The starting design is a 91-residue minibinder that lays its second and third helices, and a loop, against the PUA domain of ribosomal RNA large subunit methyltransferase I from Escherichia coli O157:H7.

Target: SVRLVLAKGREKSLLRRHPWVFSGAVARMEGKASLGETIDIVDHQGKWLARGAYSPASQIRARVWTFDPSESIDIAFFSR

Starting design: LSKKEQKLIARIFKRPLKVLIKFYKENEDDIEGYDPEVLEALQAIQFSDNESETEEQLAQNVSDFMDILDYVYSKSSPKAQKKLLKSLKSL

Computed backbone of the complex, before any changes:
Amino acid sequence: SVRLVLAKGREKSLLRRHPWVFSGAVARMEGKASLGETIDIVDHQGKWLARGAYSPASQIRARVWTFDPSESIDIAFFSR
Amino acid sequence: LSKKEQKLIARIFKRPLKVLIKFYKENEDDIEGYDPEVLEALQAIQFSDNESETEEQLAQNVSDFMDILDYVYSKSSPKAQKKLLKSLKSL
């Protein structure tokens, strides 16, 4: 899956459960994603932090929809 | 939208953006969950009335501004909310 890798120290907002990843917090992207695709958000060491929707043109580069690694996007998720 | 309309829209949002940036800097104690990255994101939004801004980029910038404004407002104390609205109203 596609990983959005945060710069060192930029994971603090997500650890406080802030639901957005701003473009300035991103060190690199591992893989390719289009607008709206689900991506994993990891810290600089690769530790998983969250999963969210990717917006390549937005200053809000990712919008977190879960902090639970067991949740996946599917029909049941959209039904909630 | 015509290019003339796009330039007008960009111009309209320049001052509100500056107001929100100033508000965020000055009201840290009255904003729940204050995060310097929010300020950084606001400062990265550029409303330009030159040819480098496409309709899609303008729409994205307006959307980002409105989302962050709503978020910041929702995290602000009632006193700070009134201050922000007063500043925006005076534009």
């Amino acid at each position: 899956s596609v990983r959005l890798v945060l710069a060192k120290g930029r994971e603090k907002s997500l650890l406080r459960r802030h639901p957005w990843v701003f473009s300035g917090a991103v060190a690199r992207m591992e893989g390719k994603a289009s607008l709206g695709e689900t991506i994993d958000i990891v810290d600089h060491q690769g530790k998983w932090l969250a999963r969210g929707a990717y917006s390549p043109a937005s200053q809000i580069r990712a919008r977190v929809w879960t902090f639970d690694p067991s949740e996946s996007i599917d029909i049941a998720f959209f039904s909630r | 939208l015509s290019k003339k309309e796009q330039k007008l829209i960009a111009r309209i949002f320049k001052r509100p953006l500056k107001v929100l940036i100033k508000f965020y800097k000055e009201n840290e104690d009255d904003i729940e969950g204050y995060d310097p990255e929010v300020l950084e994101a606001l400062q990265a939004i550029q409303f330009s009335d030159n040819e480098s801004e496409t309709e899609e980029q303008l729409a994205q910038n307006v959307s980002d501004f409105m989302d962050i404004l709503d978020y910041v407002y929702s995290k602000s104390s009632p006193k700070a909310q009134k201050k922000l609205l007063k500043s925006l109203k005076s534009l």

On helix 2, E37, V38 and A41 gather around target F22, E37 and E40 pair with target R10, and A44 meets target Q59. Helix 3 covers target H18, W20, A57 to Q59 and R63, while loop residue D35 reaches target S13.

All structures and binding outcomes here come from computation, not measurement. Each variant is compared with the template, the best design so far.

What happens with E37F/D67F/Y71T, given that E37 and D67 form salt bridges with target R10 and R63, and Y71 lies against target H18 and W20?

Result: A large predicted loss. The model cannot place the binder reliably, possibly because two charge pairs and an aromatic contact disappear together.

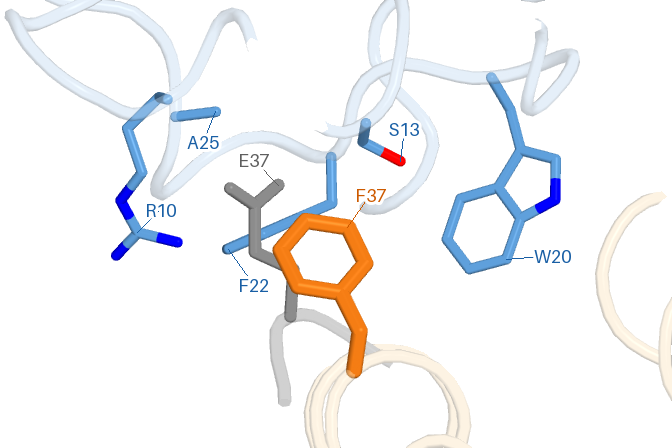
E37F near target R10 and F22, with the old side chain gray, the new one orange and target residues blue. These views use one predicted model apiece and draw its polar contacts as dashes; the text counts only contacts that most of the models share.

A44 touches target Q59, Q60 meets target A57 and S58, and I68 rests on target W20. How does A44N/Q60H/I68K fare?

Result: It is far less likely to bind, by the model, and has no dependable pose. A lysine beside the target's tryptophan may be costly, though no substitution is isolated.

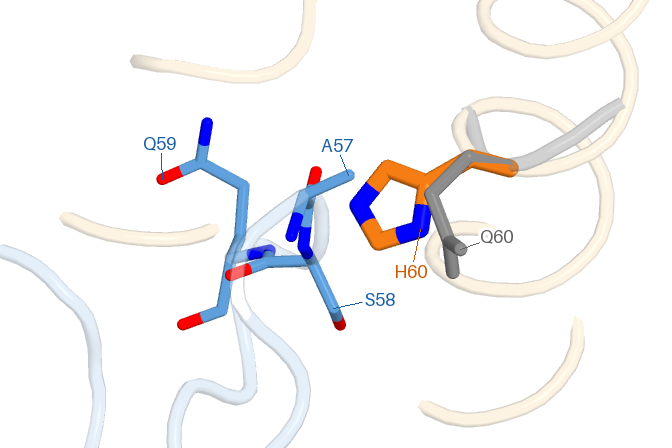
Q60H laid onto the template's pose, beside target A57, S58 and Q59.

What about D35E/V38I, which enlarges the residues that hydrogen-bond to target S13 and touch target F22, respectively?

Result: The pair is predicted to strengthen binding and enters the template. E35 keeps the hydrogen bond, adds a salt bridge to target R16 and contacts target H18, while I38 stays on target F22. Longer reach, fuller hydrophobic packing or both may help.

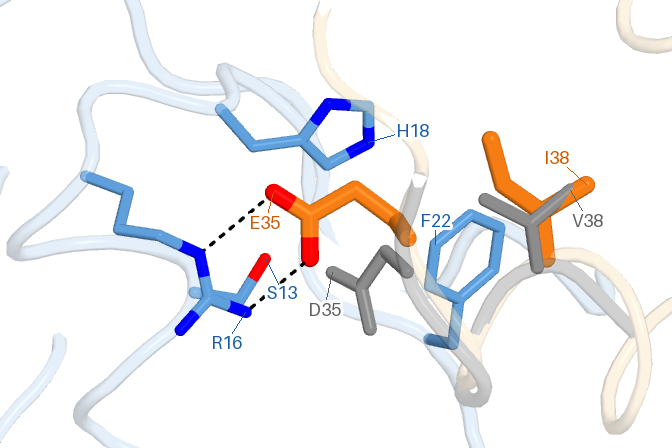
D35E/V38I with target S13, R16, H18 and F22.

Where does E35D/E40A/Q60E lead, shortening that loop glutamate while changing the partners of target R10 (E40) and target A57 and S58 (Q60)?

Result: This is expected to be a much weaker binder. No clear pose emerges; losing a salt bridge and introducing a charge at position 60 are both plausible causes.

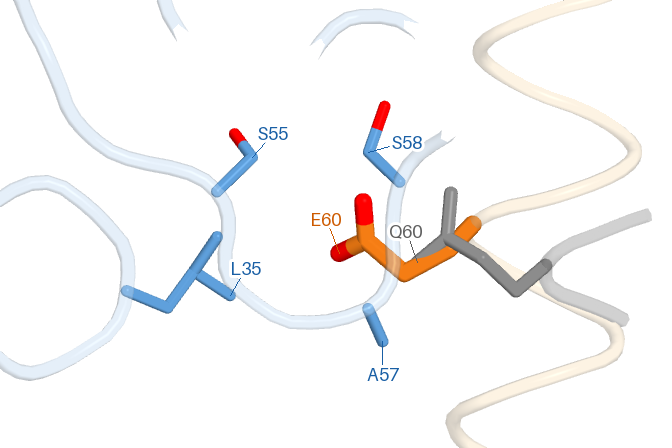
Q60E near target S55, A57 and S58.

K25 and N61 have no steady target contact, whereas D67 touches target W20 and pairs with target R63. What does K25N/N61K/D67E do?

Result: A predicted gain, and all three substitutions are carried forward. E67 retains both contacts and also reaches target I60. Its extra methylene may add packing without sacrificing charge, although the other substitutions could contribute.

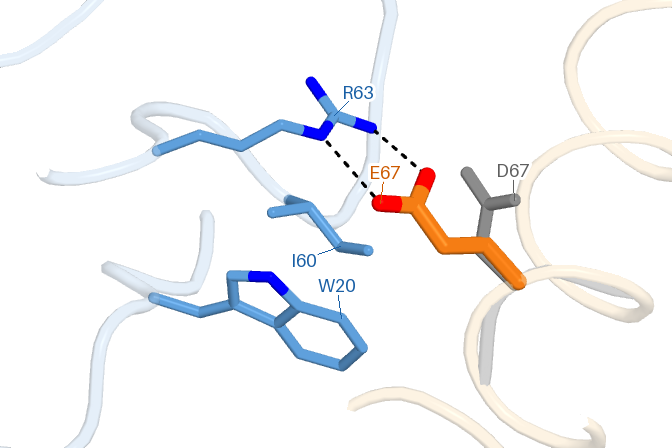
D67E with target W20, I60 and R63.

What if E40A/Q60E is made with E35 left in place, again altering the contacts with target R10, A57 and S58?

Result: The pair is computed to be strongly unfavorable, with no reliable placement. These two substitutions suffice for a loss, but their shares cannot be separated.

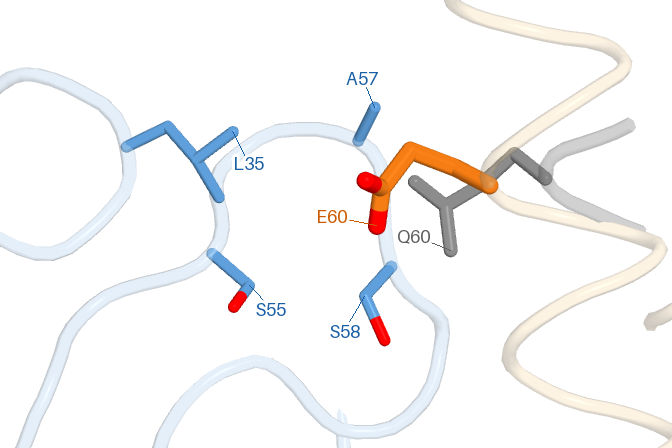
Q60E beside target L35, S55, A57 and S58.

I38 sits on target F22, A44 grazes target Q59, and E67 pairs with target R63. What follows from I38Q/A44E/E67V?

Result: Binding is predicted to weaken greatly. Q38 and E44 keep similar contacts, and V67 still touches target W20 and I60, but the salt bridge is gone. That may matter, as may the added polarity beside target F22.

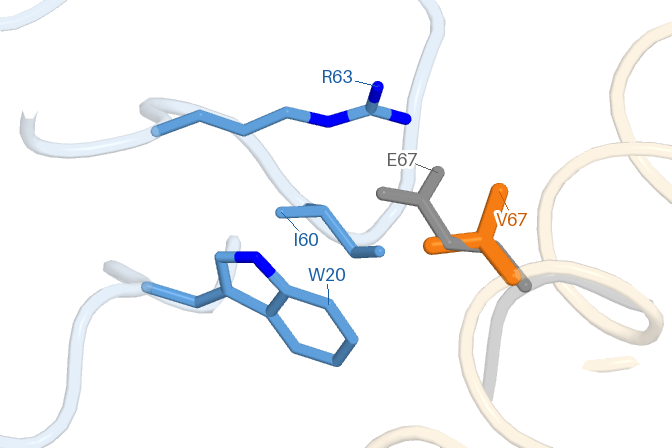
E67V with target W20, I60 and R63.

How about E35Q/D64T/Y71M, where the old residues hydrogen-bond to target S13, to target S58 and the Q59 backbone, and to target H18, respectively?

Result: By the model, this variant is much less likely to bind. Its pose is uncertain, perhaps because three polar anchors change at once.

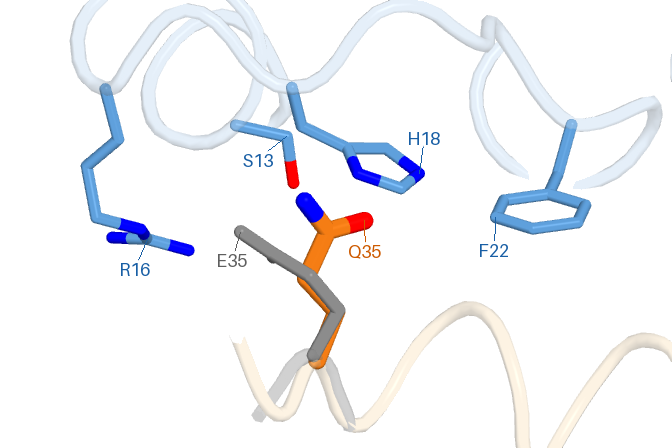
E35Q laid onto the template's pose, near target S13, R16 and H18.

E37 and A41 both touch target F22, and E37 also pairs with target R10. What comes of two tyrosines, E37Y/A41Y?

Result: A large predicted loss. Y37 moves to target S13, while Y41 spreads over target W20 to F22, Q59 and I60, hydrogen-bonding to the F22 backbone. Binder E40 and A44 gain contact with target F22 as I38 loses it. The new contacts apparently cannot repay the missing salt bridge and rearranged packing.

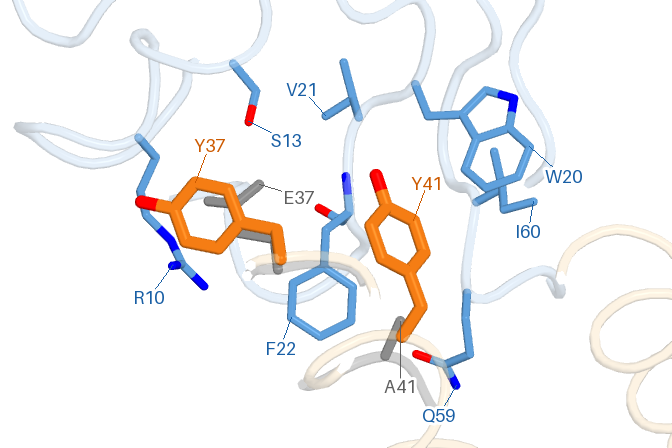
E37Y/A41Y among target R10, S13, W20, F22 and Q59.

What should we expect of E35T/Q60G/Y71M, when E35 and Y71 both touch target H18 and Q60 lies against target A57 and S58?

Result: It is computed to be highly unfavorable, and no trustworthy complex appears. Lost side-chain interactions could be responsible, and glycine may also loosen helix 3.

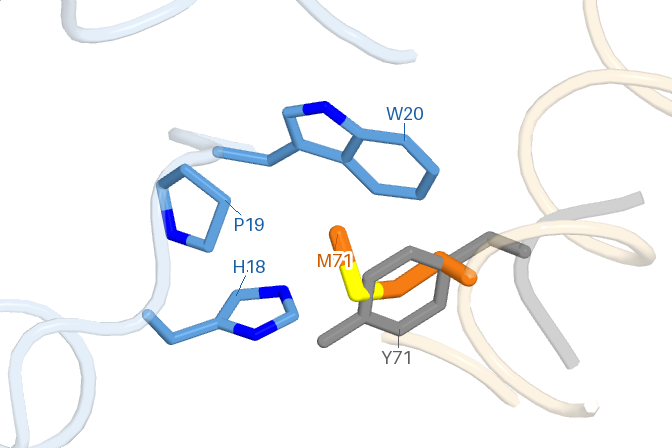
Y71M beside target H18, P19 and W20.

E35 and E67 pair with target R16 and R63, and A44 brushes target Q59. How do the smaller residues of E35N/A44G/E67S compare?

Result: The variant is expected to be a weaker binder. N35, the G44 backbone and S67 hydrogen-bond to target S13, Q59 and R63, respectively. These neutral bonds seem an incomplete replacement for two salt bridges and the packing against target H18 and I60.

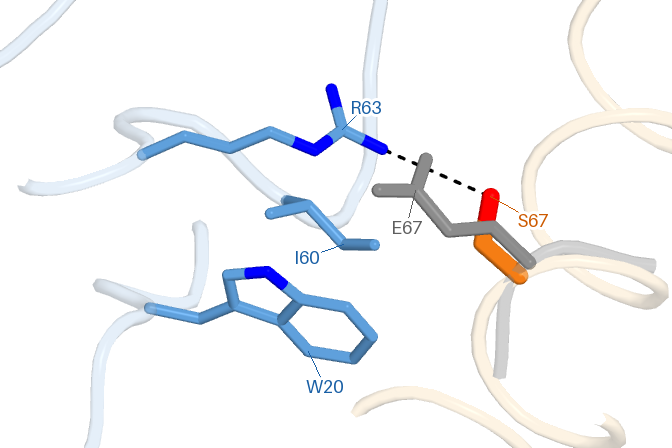
E67S with target W20, I60 and R63.

In I38D/N50S/A59S, only I38 starts with a steady contact, on target F22. Which way does this go?

Result: It is predicted to weaken binding sharply. D38 stays by target F22 and hydrogen-bonds to target H18, Y71 gains target P19, and E37 takes over target S13 from E35. A charge in this aromatic patch probably disturbs its neighbors.

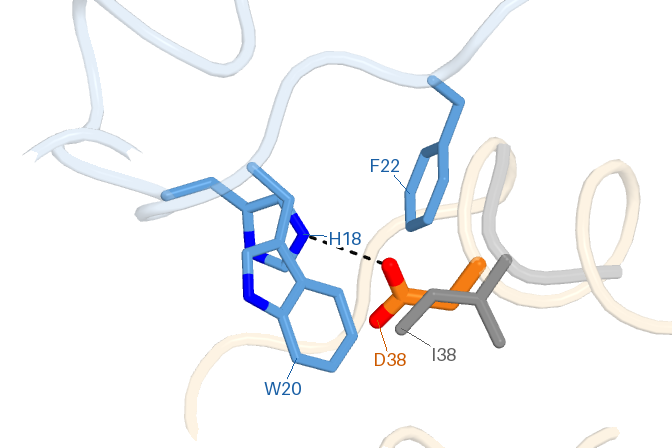
I38D among target H18, W20 and F22.

What does E35D/I38V/Y73F do, restoring the original residues facing target S13 and F22 while changing Y73, which has no steady contact?

Result: A predicted loss. D35 holds target S13 and R16 but no longer touches target H18, and V38 remains on target F22. Since the salt bridge survives, reduced packing is a plausible cause, though Y73F cannot be excluded.

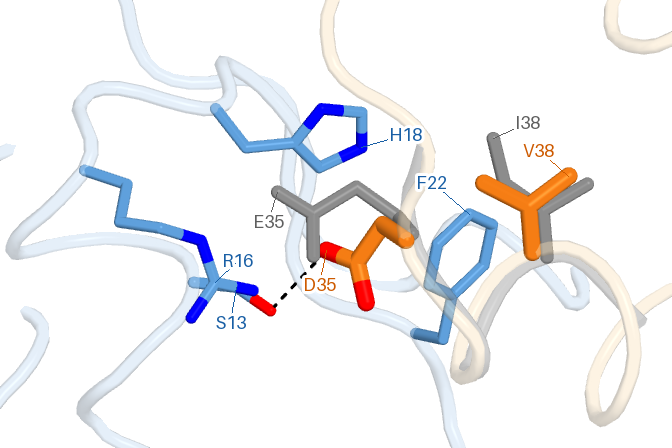
E35D/I38V with target S13, R16, H18 and F22.

E40 pairs with target R10, and Y71 engages target H18 and W20. What is the effect of E40D/Y71N?

Result: A much weaker binder is expected. D40 has no steady partner, and N71 keeps only target W20. Both side chains appear too short for their predecessors' jobs.

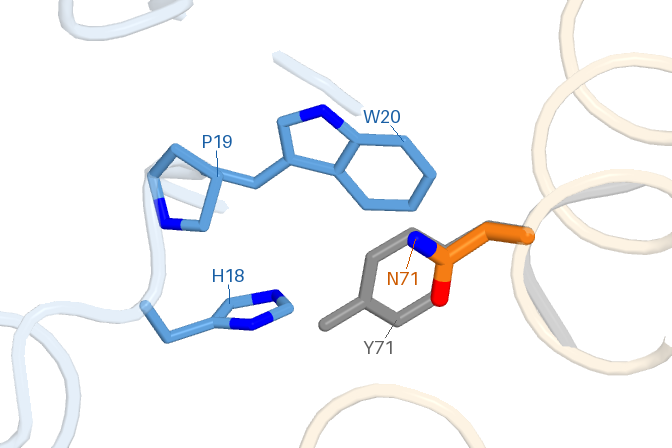
Y71N near target H18, P19 and W20.

Neither loop residue G33 nor P78 in helix 4 steadily touches the target. How does G33D/P78K turn out?

Result: It is computed to be favorable and becomes the template. Neither new residue makes a steady contact, so the contacts do not explain the gain.

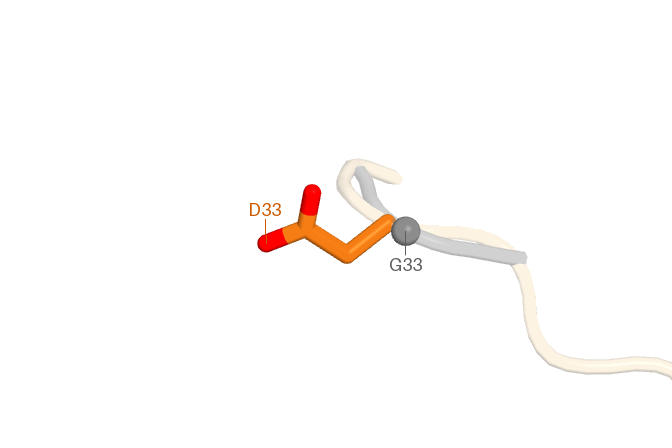
G33D, with no target residue close enough to be drawn.

What happens under E35D/E40I, which changes the salt-bridge partners of target R16 and R10?

Result: Binding is far less likely, by the model. D35 keeps target S13 and R16 but loses target H18, and I40 only skims target R10. Every replacement of E40 has accompanied a large loss, suggesting that both its charge and its length count.

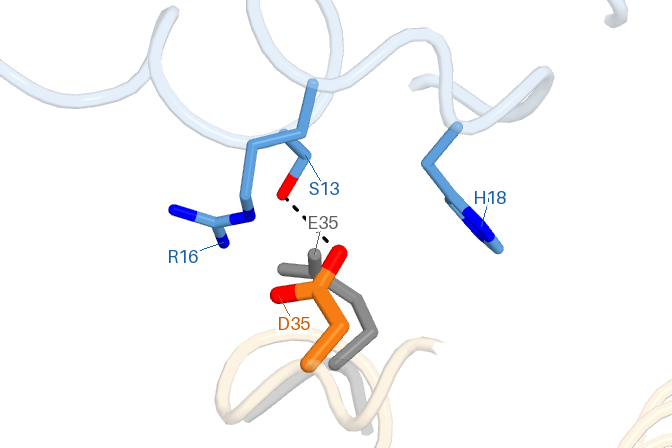
E35D with target S13, R16 and H18.

E35 spans target S13, R16 and H18, A44 lightly touches target Q59, and Y71 hydrogen-bonds to target H18. What of E35Y/A44H/Y71M?

Result: The predicted loss is large. Y35 rests on target S13 and H18, H44 and I45 on target Q59, and M71 on target W20. Binder D33 picks up target R16, but E67 and I68 leave target W20, the latter for F22. Lost hydrogen bonds and shifted packing probably outweigh the additions.

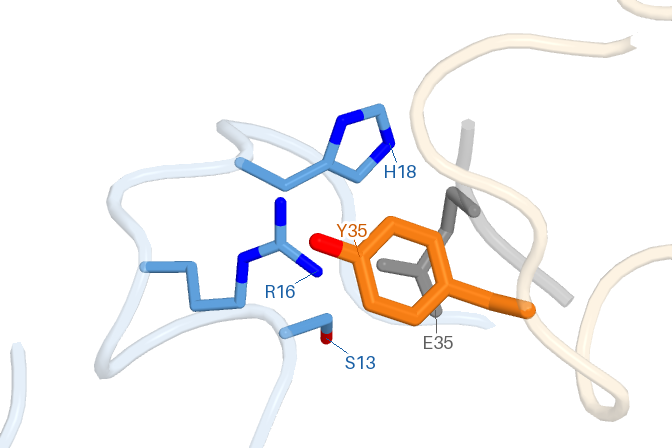
E35Y beside target S13, R16 and H18.

E67 and I68 both lie against target W20, with E67 also paired to target R63. How does E67Q/I68V compare?

Result: It is computed to be very unfavorable. Q67 keeps target I60 but leaves W20, and offers target R63 only a hydrogen bond. V68 scarcely reaches target W20 and I60, and D64 loses its packing against target Q59. Reduced charge and bulk may both contribute.

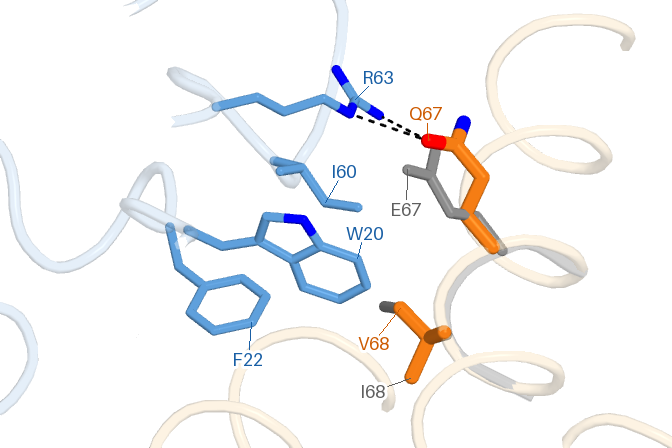
E67Q/I68V with target W20, F22, I60 and R63.

The best design overall carries K25N/G33D/D35E/V38I/N61K/D67E/P78K. Its interface is modelled confidently, and it is expected to be a much stronger binder than the start.

Final design: LSKKEQKLIARIFKRPLKVLIKFYNENEDDIEDYEPEILEALQAIQFSDNESETEEQLAQKVSDFMEILDYVYSKSSKKAQKKLLKSLKSL

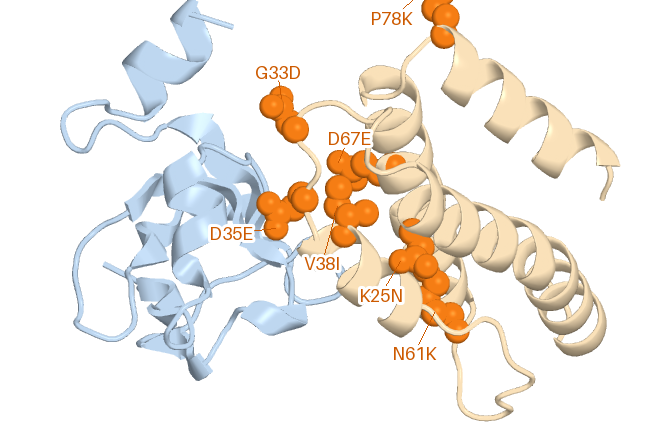
The final complex, with the target pale blue, the binder pale orange and side chains that differ from the start as orange spheres.

So what does this target want? The predictions favor long acidic side chains facing its arginines: binder E37 and E40 for target R10, E35 for target R16, and E67 for target R63. At 35 and 67, glutamate also supplies packing that aspartate lacks. Between these charges they favor nonpolar contacts, with I38 and a small A41 on target F22 and I68 on target W20, plus Y71, which both packs and hydrogen-bonds at target H18. Binder Q60 and D64 cover target A57 to Q59.

Because substitutions come in groups, these preferences are inferences. The predictions argue against neutralizing or shortening the glutamates, putting charge at 38 or 68, replacing Y71, and crowding helix 2 with aromatic rings, even when doing so adds contacts.